The target is an HTH arsR-type domain-containing protein; domains of this family are best known as DNA-binding parts of bacterial transcription regulators. The binder is a small protein of two helices.

Target sequence: MNDTFKALSDPTRRKILDLLKDEDLTAGEIHQHFDMSKPSISQHLKILKGAGLVHDIKKGQYVYYSLNTTVLQELVSWVYDITGSEKKD

Starting binder sequence: SRKLSDLSRKELVDILQKLFDFFDEFEEKIEAAGGEDDDEDYYEFFRSFLRKMRKLIDEILES

Here is the predicted structure of the unmutated complex.
């Protein structure tokens, strides 16, 4: 869970995830939304993948990034665990 | 009521968006403080956020 919060603490990575909420995108398609270098975007994607927040999926000749809902389930469970000593909440 | 495992992708994305809103609010709080905040203020801000997230999740599960 620490890696998840560290990955989410960066506004660029949050914007990348926001782009992925409705569709899978290639690194090039993601890069088009930012005024930064392609290696910088690739490093952000590496961090997101390492935290489990995205998957990369090969579709034909391109690699697409997709939001990983399993990690979102884990985040929600973590909120319940950390607040769960208060049964009414 | 529903289990956490019953949450749909759309519901999980809605919860994620609230987490993004928290990070934006937290960053604004740091900027507004200009270095004057103490650790207890940040801790209470984070705890308040966690309670809001728990309430949102509970409301979704009850719908």
């Amino acid at each position: 869970m620490n890696d998840t919060f560290k990955a989410l603490s960066d506004p660029t990575r949050r914007k990348i995830l926001d782009l992925l909420k409705d569709e899978d995108l290639t690194a090039g398609e993601i890069h088009q939304h930012f005024d930064m270098s392609k290696p910088s975007i690739s490093q952000h994607l590496k961090i997101l993948k390492g935290a489990g927040l995205v998957h990369d999926i090969k579709k034909g000749q391109y690699v697409y990034y997709s939001l990983n809902t399993t990690v979102l389930q884990e985040l929600v469970s973590w909120v319940y665990d950390i607040t769960g000593s208060e049964k009414k909440d | 009521s529903r289990k956490l495992s019953d949450l749909s992708r759309k519901e999980l994305v809605d919860i994620l968006q609230k987490l993004f809103d928290f990070f934006d609010e937290f960053e604004e709080k740091i900027e507004a403080a200009g270095g004057e905040d103490d650790d207890e203020d940040y801790y209470e801000f984070f705890r308040s956020f966690l309670r809001k997230m728990r309430k949102l999740i509970d409301e979704i599960l009850e719908s």

Every structure and every binding outcome described here comes from computer modelling; none was measured at the bench.

In the starting model, the binder lays both helices and the loop before them against the target. In the loop, Leu4 sits against the target's Ser77 and Tyr80. Along helix 1, Leu12, Ile15, Leu16 and Leu19 face the target's Leu72, Leu75 and Val76, while Phe20 and Phe23 lie near its Leu8 and Arg14. Binder Asp24 and Glu27 form salt bridges with that same Arg14. Along helix 2, Phe46, Leu50, Arg54, Ile57 and Leu61 meet the target's Trp78, Val79, Tyr80 and Thr83. This is the first running best, and each design below changes two binder residues in whichever design then holds that place.

## Design 1: positions 9 and 23

The substitutions are p.Arg9Tyr/p.Phe23Asp, both in helix 1. Arg9 hydrogen-bonds to the backbone of the target's Leu20 and Lys21 and rests on Leu67 and Thr69. Phe23 lies against Leu8, Ser9 and Arg14.

According to the prediction, the p.Arg9Tyr/p.Phe23Asp variant binds the target worse than the running best, which stays as it was. The binder shifts in its pose. Tyr9 touches the target's Lys21, Leu67 and Leu72 but makes neither backbone hydrogen bond, and Asp23 finds no lasting partner. A likely reason is that a small acid cannot replace the greasy surface of Phe23, though the pair cannot be separated.

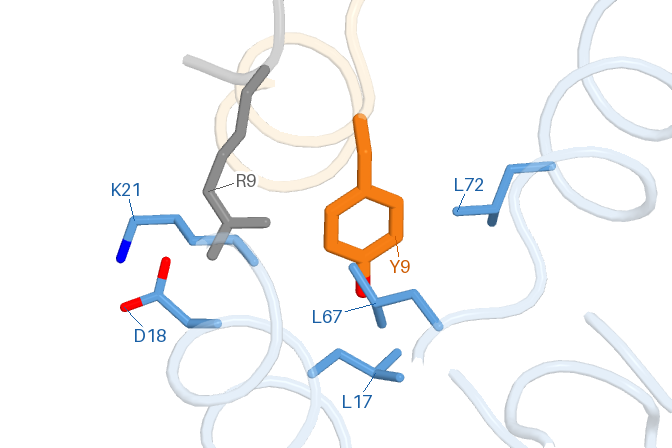
Close-up of p.Arg9Tyr, old side chain gray and new one orange, with the target's Leu17, Asp18, Lys21, Leu67 and Leu72 in blue and the old binder laid onto the new pose. The close-ups each come from a single predicted structure, whose polar contacts are dashed; a bond that most other predictions lack is treated as absent in the text.

## Design 2: positions 17 and 20

Here the substitutions are p.Gln17Asp/p.Phe20Tyr, also in helix 1. Gln17 only grazes the target's Asp18 and Lys21. Phe20 rests on Arg14, Leu17 and Asp18.

Predicted binding with p.Gln17Asp/p.Phe20Tyr worsens, and the running best is unchanged. Asp17 now sits close to the target's Asp18, and Tyr20 keeps only its contact with Arg14. Nearby, binder Leu19 loses Leu8 and Phe23 loses Ser9. Repulsion between the two acids probably contributes.

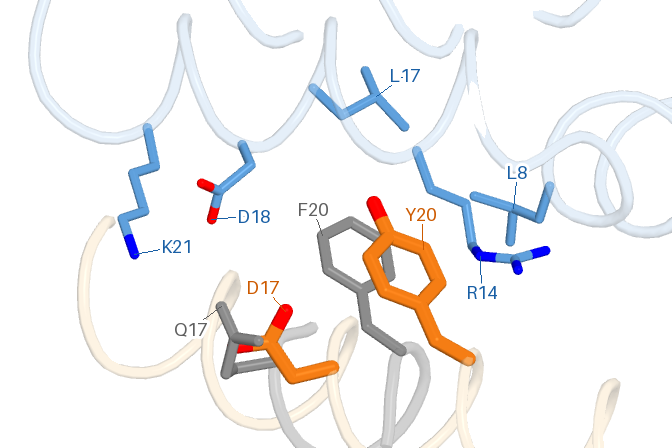
Close-up of p.Gln17Asp and p.Phe20Tyr with the target's Leu8, Arg14, Leu17, Asp18 and Lys21.

## Design 3: positions 16 and 54

The substitutions are p.Leu16Lys in helix 1 and p.Arg54Lys in helix 2. Leu16 sits on the target's Leu72. Arg54 lies along Tyr80 and Thr83 and hydrogen-bonds to Thr83.

With p.Leu16Lys/p.Arg54Lys introduced, the predicted affinity of the binder for the target falls sharply, so the running best remains. The model gives no trustworthy placement for this variant, so its contacts cannot be read. One plausible cause is the charge that Lys16 would bring to a leucine-lined spot.

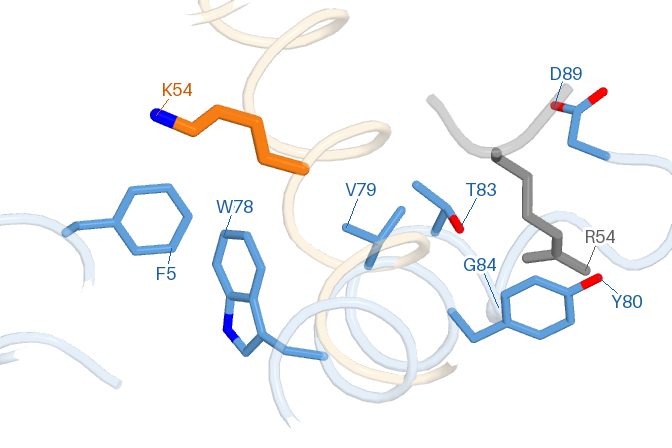
Close-up of p.Arg54Lys, the variant laid onto the earlier design's pose, with the target's Phe5, Trp78, Val79, Tyr80, Thr83, Gly84 and Asp89.

## Design 4: positions 12 and 54

This design pairs p.Leu12Phe with p.Arg54Lys. Leu12, in helix 1, touches the target's Leu72 and Gln73; Arg54 has the Tyr80 and Thr83 contacts just described.

According to the structural model, p.Leu12Phe/p.Arg54Lys decreases binding to the target, and the running best holds its place. The pose is again too uncertain to show what Phe12 or Lys54 touches. Phe12 is still hydrophobic, so lost greasiness is not an obvious explanation; its larger size may be harder to fit, but the contacts cannot settle it.

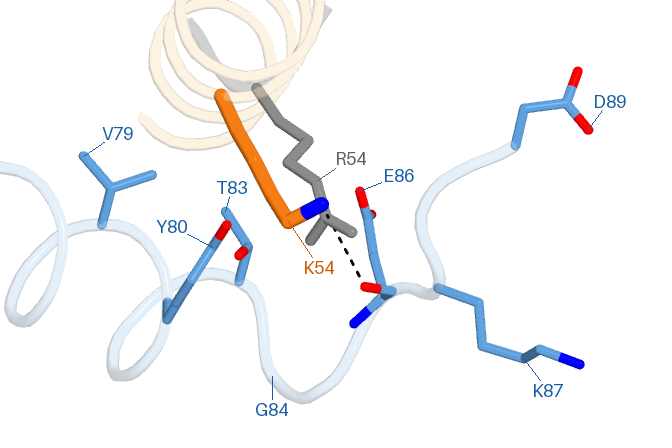
Close-up of p.Arg54Lys with the target's Val79, Tyr80, Thr83, Gly84, Glu86, Lys87 and Asp89.

## Design 5: positions 17 and 61

The substitutions are p.Gln17Ser in helix 1 and p.Leu61Tyr near the end of helix 2. Gln17 has its glancing contact with the target's Asp18 and Lys21, and Leu61 rests on Tyr80.

According to the prediction, the p.Gln17Ser/p.Leu61Tyr variant binds the target far worse than the running best, which is kept. No reliable pose emerges, so neither new side chain can be assigned a partner. The contacts leave this large drop unexplained.

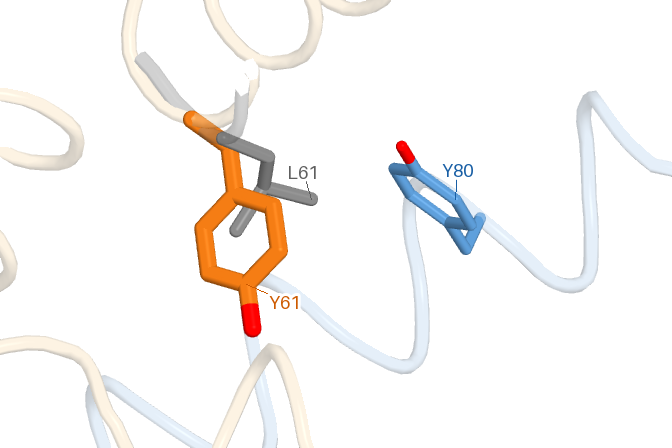
Close-up of p.Leu61Tyr, the variant laid onto the earlier design's pose, with the target's Tyr80.

## Design 6: positions 19 and 54

Now p.Leu19Val joins p.Arg54Lys. Leu19, in helix 1, reaches the target's Leu8 and Leu75. Arg54 again touches Tyr80 and Thr83, with its hydrogen bond to Thr83.

Predicted binding with p.Leu19Val/p.Arg54Lys worsens, and the running best stands. Val19 makes no steady contact, while Lys54 still lies against the target's Tyr80 and Thr83 but without the hydrogen bond. Valine is shorter than leucine, which may explain its failure to reach. The share owed to Lys54 remains open.

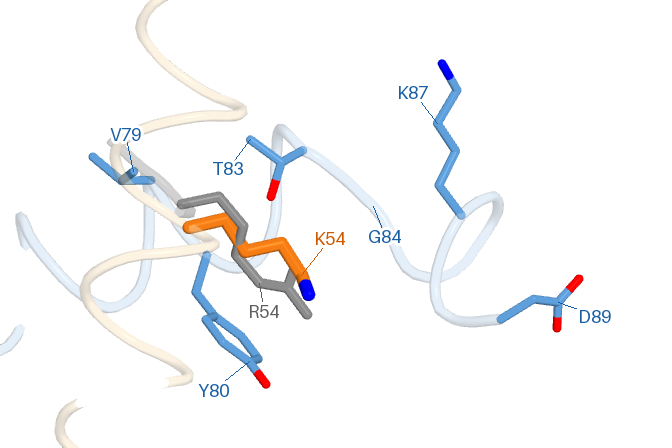
Close-up of p.Arg54Lys with the target's Val79, Tyr80, Thr83, Gly84, Lys87 and Asp89.

## Design 7: positions 10 and 17

The substitutions are p.Lys10Arg/p.Gln17Ile, both in helix 1. Lys10 has no steady partner on the target, and Gln17 merely grazes Asp18 and Lys21.

With p.Lys10Arg/p.Gln17Ile introduced, the predicted affinity of the binder for the target rises, and this design becomes the running best. Arg10 forms a salt bridge with the target's Asp22, although it also lies against the like-charged Lys21. Ile17 rests on Asp18. The pose shifts: binder Arg9 gains a salt bridge with Asp24 and Val13 reaches Leu17, while Leu4 loses a backbone hydrogen bond to Gln73, Leu19 loses Leu8 and Phe20 loses Leu17. The new opposite-charge pairs plausibly help, but neither substitution can claim the gain alone.

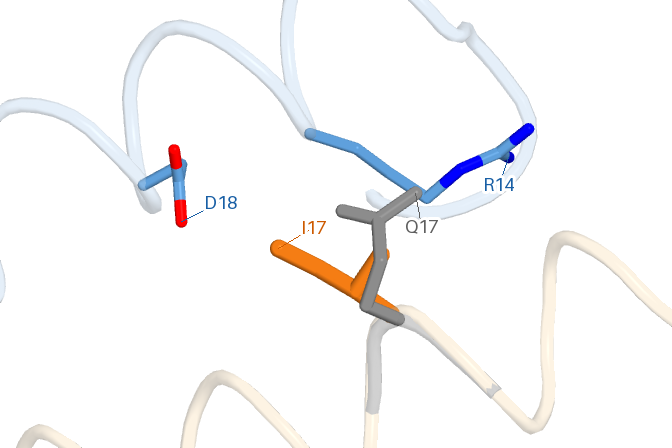
Close-up of p.Gln17Ile with the target's Arg14 and Asp18, the old binder laid onto the new pose.

## Design 8: positions 4 and 50

The substitutions are p.Leu4Ile in the loop and p.Leu50Met in helix 2. Leu4 touches the target's Ser77 and Tyr80; Leu50, in the current pose, touches Thr83.

According to the structural model, p.Leu4Ile/p.Leu50Met increases binding to the target, and the variant is the new running best. Ile4 now meets Gln73 and Val76 as well as Ser77 and Tyr80, while Met50 stays on Thr83. Binder Arg9 gives up its hydrogen bond to the backbone of Lys21, and Met53 leaves Thr83. The broader hydrophobic contact of Ile4 is a reasonable explanation, though Met50 came with it.

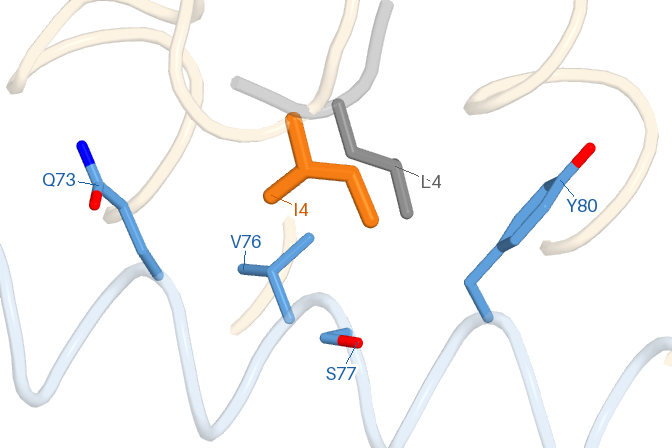
Close-up of p.Leu4Ile with the target's Gln73, Val76, Ser77 and Tyr80.

## Design 9: positions 4 and 20

The substitutions are p.Ile4Lys/p.Phe20Tyr. Ile4 covers the target's Gln73, Val76, Ser77 and Tyr80. Phe20 now lies against Phe5, Leu8 and Arg14.

According to the prediction, the p.Ile4Lys/p.Phe20Tyr variant binds the target far worse than the running best, which is retained. Lys4 still touches Val76 and Tyr80, and its backbone hydrogen-bonds to Gln73. Tyr20 gains a hydrogen bond to Arg14 and touches Ser9, but loses Phe5. A charged side chain is probably a poor match for the hydrophobic surface that Ile4 covered.

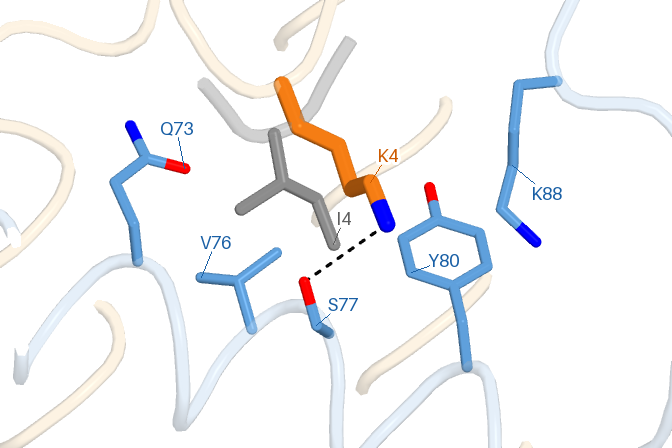
Close-up of p.Ile4Lys with the target's Gln73, Val76, Ser77, Tyr80 and Lys88.

## Design 10: positions 13 and 20

The helix 1 substitutions p.Val13Leu/p.Phe20Ile come next. Val13 sits against the target's Leu17 and Lys21; Phe20 has its contacts with Phe5, Leu8 and Arg14.

Predicted binding with p.Val13Leu/p.Phe20Ile worsens by a wide margin, leaving the running best in place. Leu13 adds contact with Leu67, while Ile20 keeps Leu8 and Arg14 but not Phe5. Binder Asp14 also loses its salt bridge with Lys21. Isoleucine lacks the aromatic ring of Phe20, a plausible part of the loss, but the size of the drop exceeds what these contacts explain.

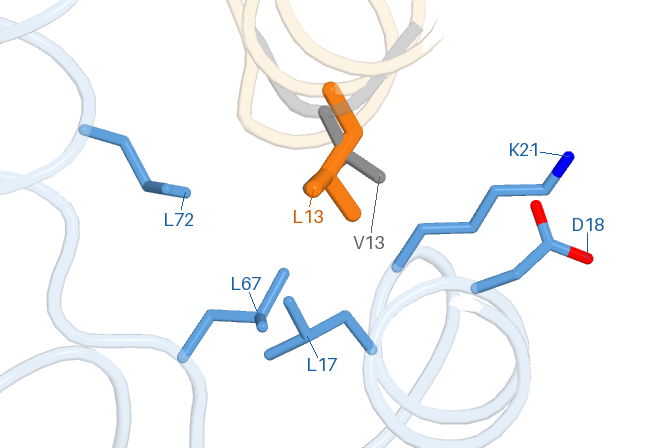
Close-up of p.Val13Leu with the target's Leu17, Asp18, Lys21, Leu67 and Leu72.

## Design 11: positions 7 and 61

The substitutions are p.Leu7Phe in the loop and p.Leu61Met in helix 2. Leu7 just brushes the target's Val76, and Leu61 lies on Tyr80.

With p.Leu7Phe/p.Leu61Met introduced, the predicted affinity of the binder for the target rises, and this variant takes over as the running best. Phe7 makes firmer contact with Val76, Met61 stays on Tyr80, and binder Ile57 gains Val79. The larger hydrophobic side chain at position 7 may account for some of the gain, but the two changes are not separated.

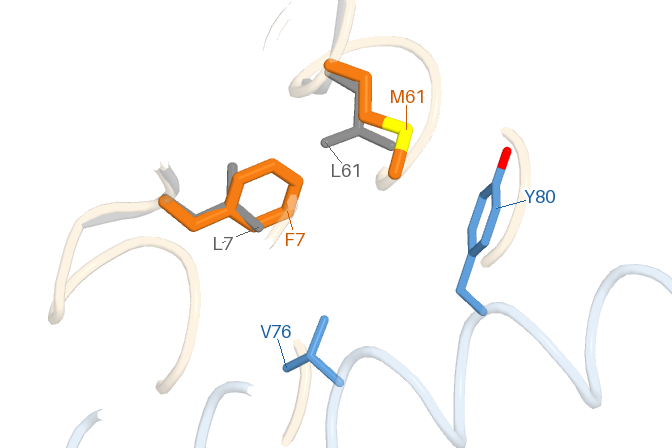
Close-up of p.Leu7Phe and p.Leu61Met with the target's Val76 and Tyr80.

## Design 12: positions 5 and 12

The substitutions are p.Ser5Tyr in the loop and p.Leu12Gln in helix 1. The backbone of Ser5 hydrogen-bonds to the target's Gln73. Leu12 rests on Leu72, Gln73 and Val76.

According to the structural model, p.Ser5Tyr/p.Leu12Gln greatly decreases binding to the target, and the running best does not change. The pose is too unsure to describe new contacts. Polar Gln12 would probably suit the target's leucine and valine less well than Leu12 does.

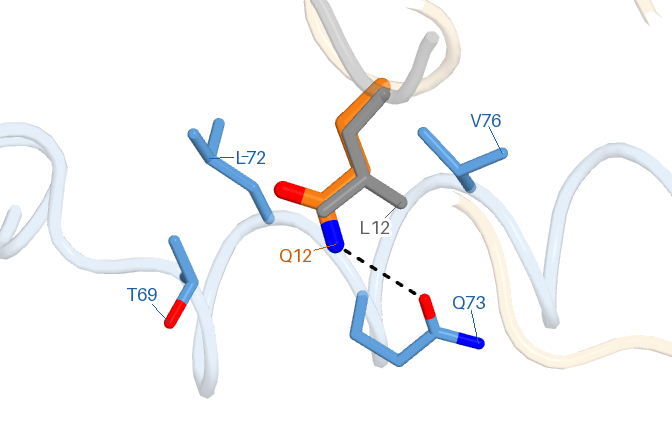
Close-up of p.Leu12Gln with the target's Thr69, Leu72, Gln73 and Val76.

## Design 13: positions 16 and 60

Here p.Leu16Thr is paired with p.Ile60Val. Leu16 contacts the target's Leu72, Leu75 and Val76, whereas Ile60, in helix 2, has no steady contact.

According to the prediction, the p.Leu16Thr/p.Ile60Val variant binds the target about as well as the running best, which is kept. Thr16 retains only Leu75, and Val60 remains without a partner. Elsewhere, binder Leu12 gains Thr69, Met50 gains Ile82 and Met53 gains Val79, while Ile17 loses Arg14. Those gains may offset the smaller side chain at position 16.

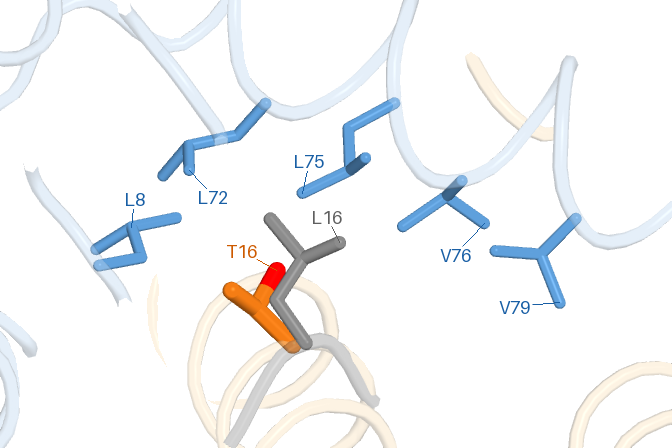
Close-up of p.Leu16Thr with the target's Leu8, Leu72, Leu75, Val76 and Val79.

## Design 14: positions 8 and 58

The substitutions are p.Ser8Thr in the loop and p.Asp58Glu in helix 2. Ser8 has no steady target contact; Asp58 hydrogen-bonds to the target's Tyr80.

Predicted binding with p.Ser8Thr/p.Asp58Glu holds roughly level, so the running best is not replaced. Thr8 still has no partner, and Glu58 touches Tyr80 without the hydrogen bond. Binder Arg54 gains Gly84 while Leu19 loses Val79. Keeping the same charge at position 58 may help explain the small effect.

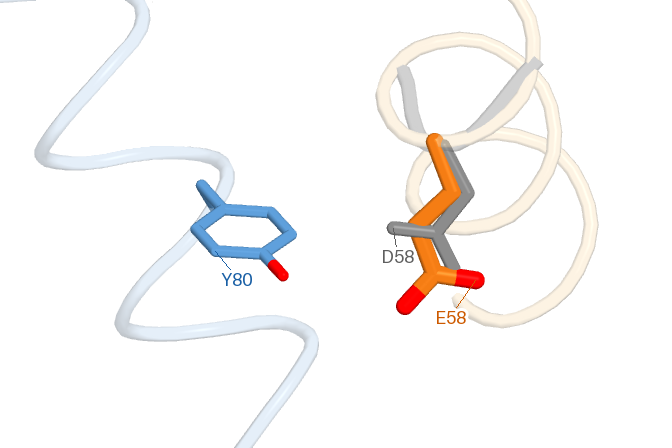
Close-up of p.Asp58Glu with the target's Tyr80.

## Design 15: positions 12 and 24

The helix 1 substitutions are p.Leu12Tyr/p.Asp24Ser. Leu12 lies on the target's Leu72, Gln73 and Val76, and Asp24 forms a salt bridge with Arg14.

With p.Leu12Tyr/p.Asp24Ser introduced, the predicted affinity of the binder for the target holds about steady, and the running best stays. Tyr12 touches the same residues as Leu12, and Ser24 hydrogen-bonds to Arg14. Binder Ile4 loses Gln73 and Ser77, and Ser5 loses its backbone hydrogen bond to Gln73. The preserved contacts at both changed positions plausibly balance these losses.

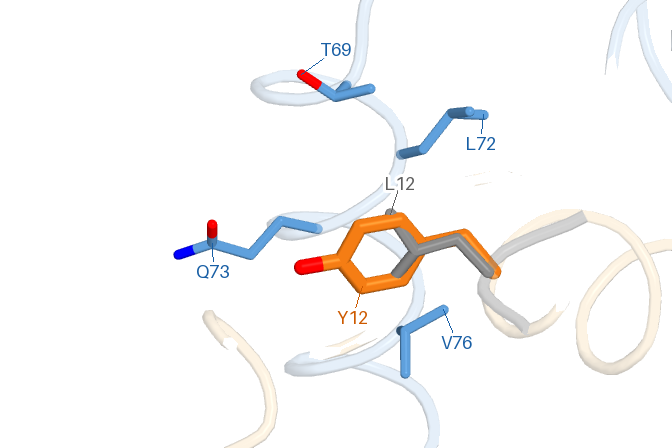
Close-up of p.Leu12Tyr with the target's Thr69, Leu72, Gln73 and Val76.

## Design 16: positions 9 and 13

The substitutions are p.Arg9Tyr/p.Val13Gln in helix 1. Arg9 hydrogen-bonds to the backbone of the target's Leu20, rests on Lys21, Leu67 and Thr69, and forms a salt bridge with Asp24. Val13 touches Leu17, Lys21 and Leu67.

According to the structural model, p.Arg9Tyr/p.Val13Gln strongly decreases binding to the target, and the running best remains. No dependable pose shows the new contacts. Tyr9 cannot supply the positive charge that Arg9 offers Asp24, a likely part of the cost.

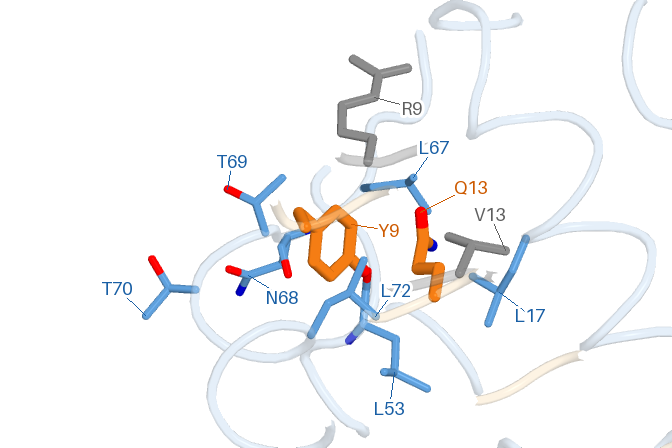
Close-up of p.Arg9Tyr and p.Val13Gln, the variant laid onto the earlier design's pose, with the target's Leu17, Leu53, Leu67, Asn68, Thr69, Thr70 and Leu72.

## Design 17: positions 15 and 57

The substitutions are p.Ile15Met in helix 1 and p.Ile57Pro in helix 2. Ile15 rests on the target's Val76; Ile57 touches Val79 and Tyr80.

According to the prediction, the p.Ile15Met/p.Ile57Pro variant binds the target far worse than the running best, which stays. Met15 keeps Val76, but Pro57 keeps only Tyr80. Binder Arg54 loses its hydrogen bond to the backbone of Tyr80, Ser5 loses its backbone hydrogen bond to Gln73, and Ile17 loses Arg14. Proline fits poorly within a helix, which is the likeliest reason.

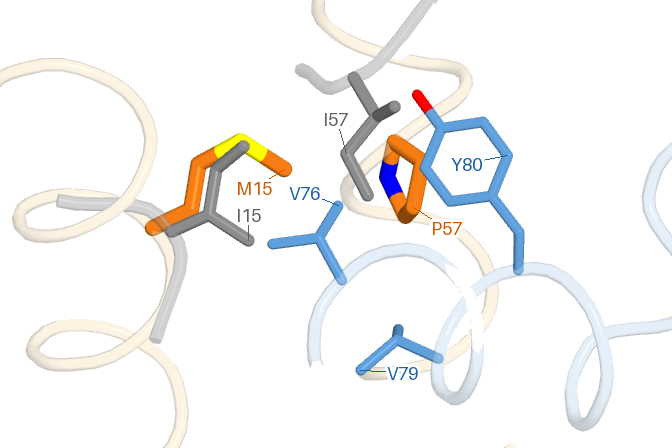
Close-up of p.Ile15Met and p.Ile57Pro with the target's Val76, Val79 and Tyr80.

## Design 18: positions 20 and 54

The substitutions are p.Phe20Gln/p.Arg54Asn. Phe20 meets the target's Phe5, Leu8 and Arg14. Arg54 hydrogen-bonds to both the backbone and the side chain of Tyr80 and lies against Tyr80 and Thr83.

Predicted binding with p.Phe20Gln/p.Arg54Asn worsens markedly, and the running best is again unchanged. Gln20 loses Phe5. Asn54 keeps the backbone bond to Tyr80 and adds hydrogen bonds to Thr83 and Lys87, but loses the one to the Tyr80 side chain. Binder Ile17, Leu19 and Phe23 also lose contacts with Arg14, Val79 and Phe5 respectively. Putting a polar side chain where Phe20 met hydrophobic residues probably hurts.

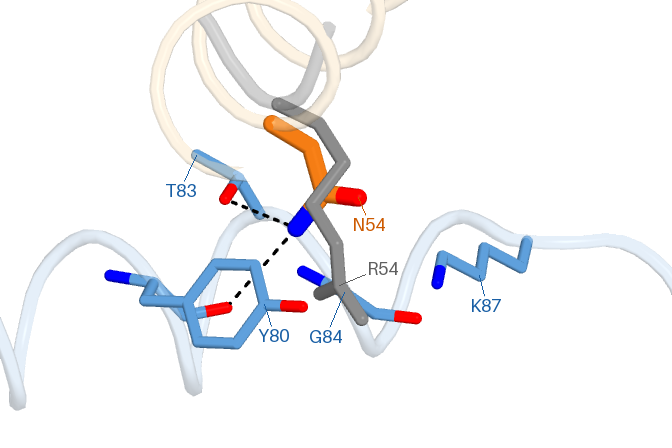
Close-up of p.Arg54Asn with the target's Tyr80, Thr83, Gly84 and Lys87.

## The overall best

The best design is the one reached with p.Leu7Phe/p.Leu61Met. It also carries p.Leu4Ile, p.Lys10Arg, p.Gln17Ile and p.Leu50Met, and it is predicted to bind far better than the starting design, with a confidently modelled interface.

Final binder sequence: SRKISDFSRRELVDILIKLFDFFDEFEEKIEAAGGEDDDEDYYEFFRSFMRKMRKLIDEIMES

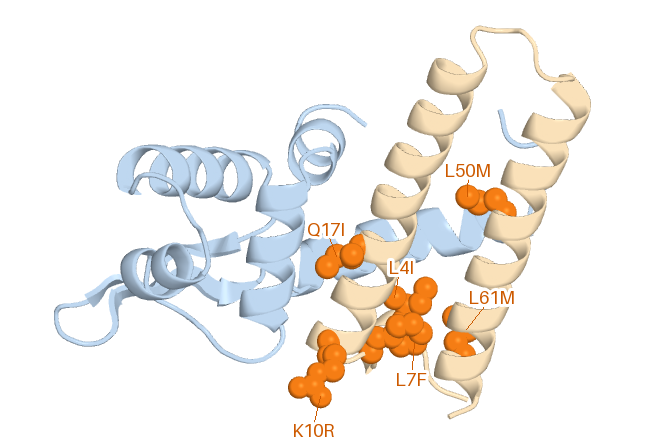
The whole final complex, target pale blue and binder pale orange, with the side chains that differ from the start as orange spheres.

## What this target wants from a binder

The predictions favor a hydrophobic strip facing the target's Leu72, Leu75, Val76 and Tyr80. Binder positions 4 and 7 do well with Ile and Phe, and position 12 accepts Leu or Tyr, while the designs with Lys4 or Gln12 fare badly. Position 16 is more forgiving than it looks: Thr is tolerated, whereas the design with Lys is not.

Near the target's Phe5, Leu8 and Arg14, the predictions favor Phe at position 20. Designs with Tyr, Ile or Gln there all fall behind, though always with a second change. An acid at position 24 can pair with Arg14, but Ser appears to serve as well.

Toward the target's acidic Asp22 and Asp24, Arg at positions 9 and 10 is favored; both designs with Tyr9 lose ground. Ile at position 17 belongs to an improved design, while Asp there faces the target's Asp18.

On helix 2, keep Arg54 beside Tyr80 and Thr83, since no design with Lys or Asn there does better, and keep Met at position 61 on Tyr80. Avoid proline at position 57. Because substitutions always came in pairs, these are leanings to test one at a time, not settled rules.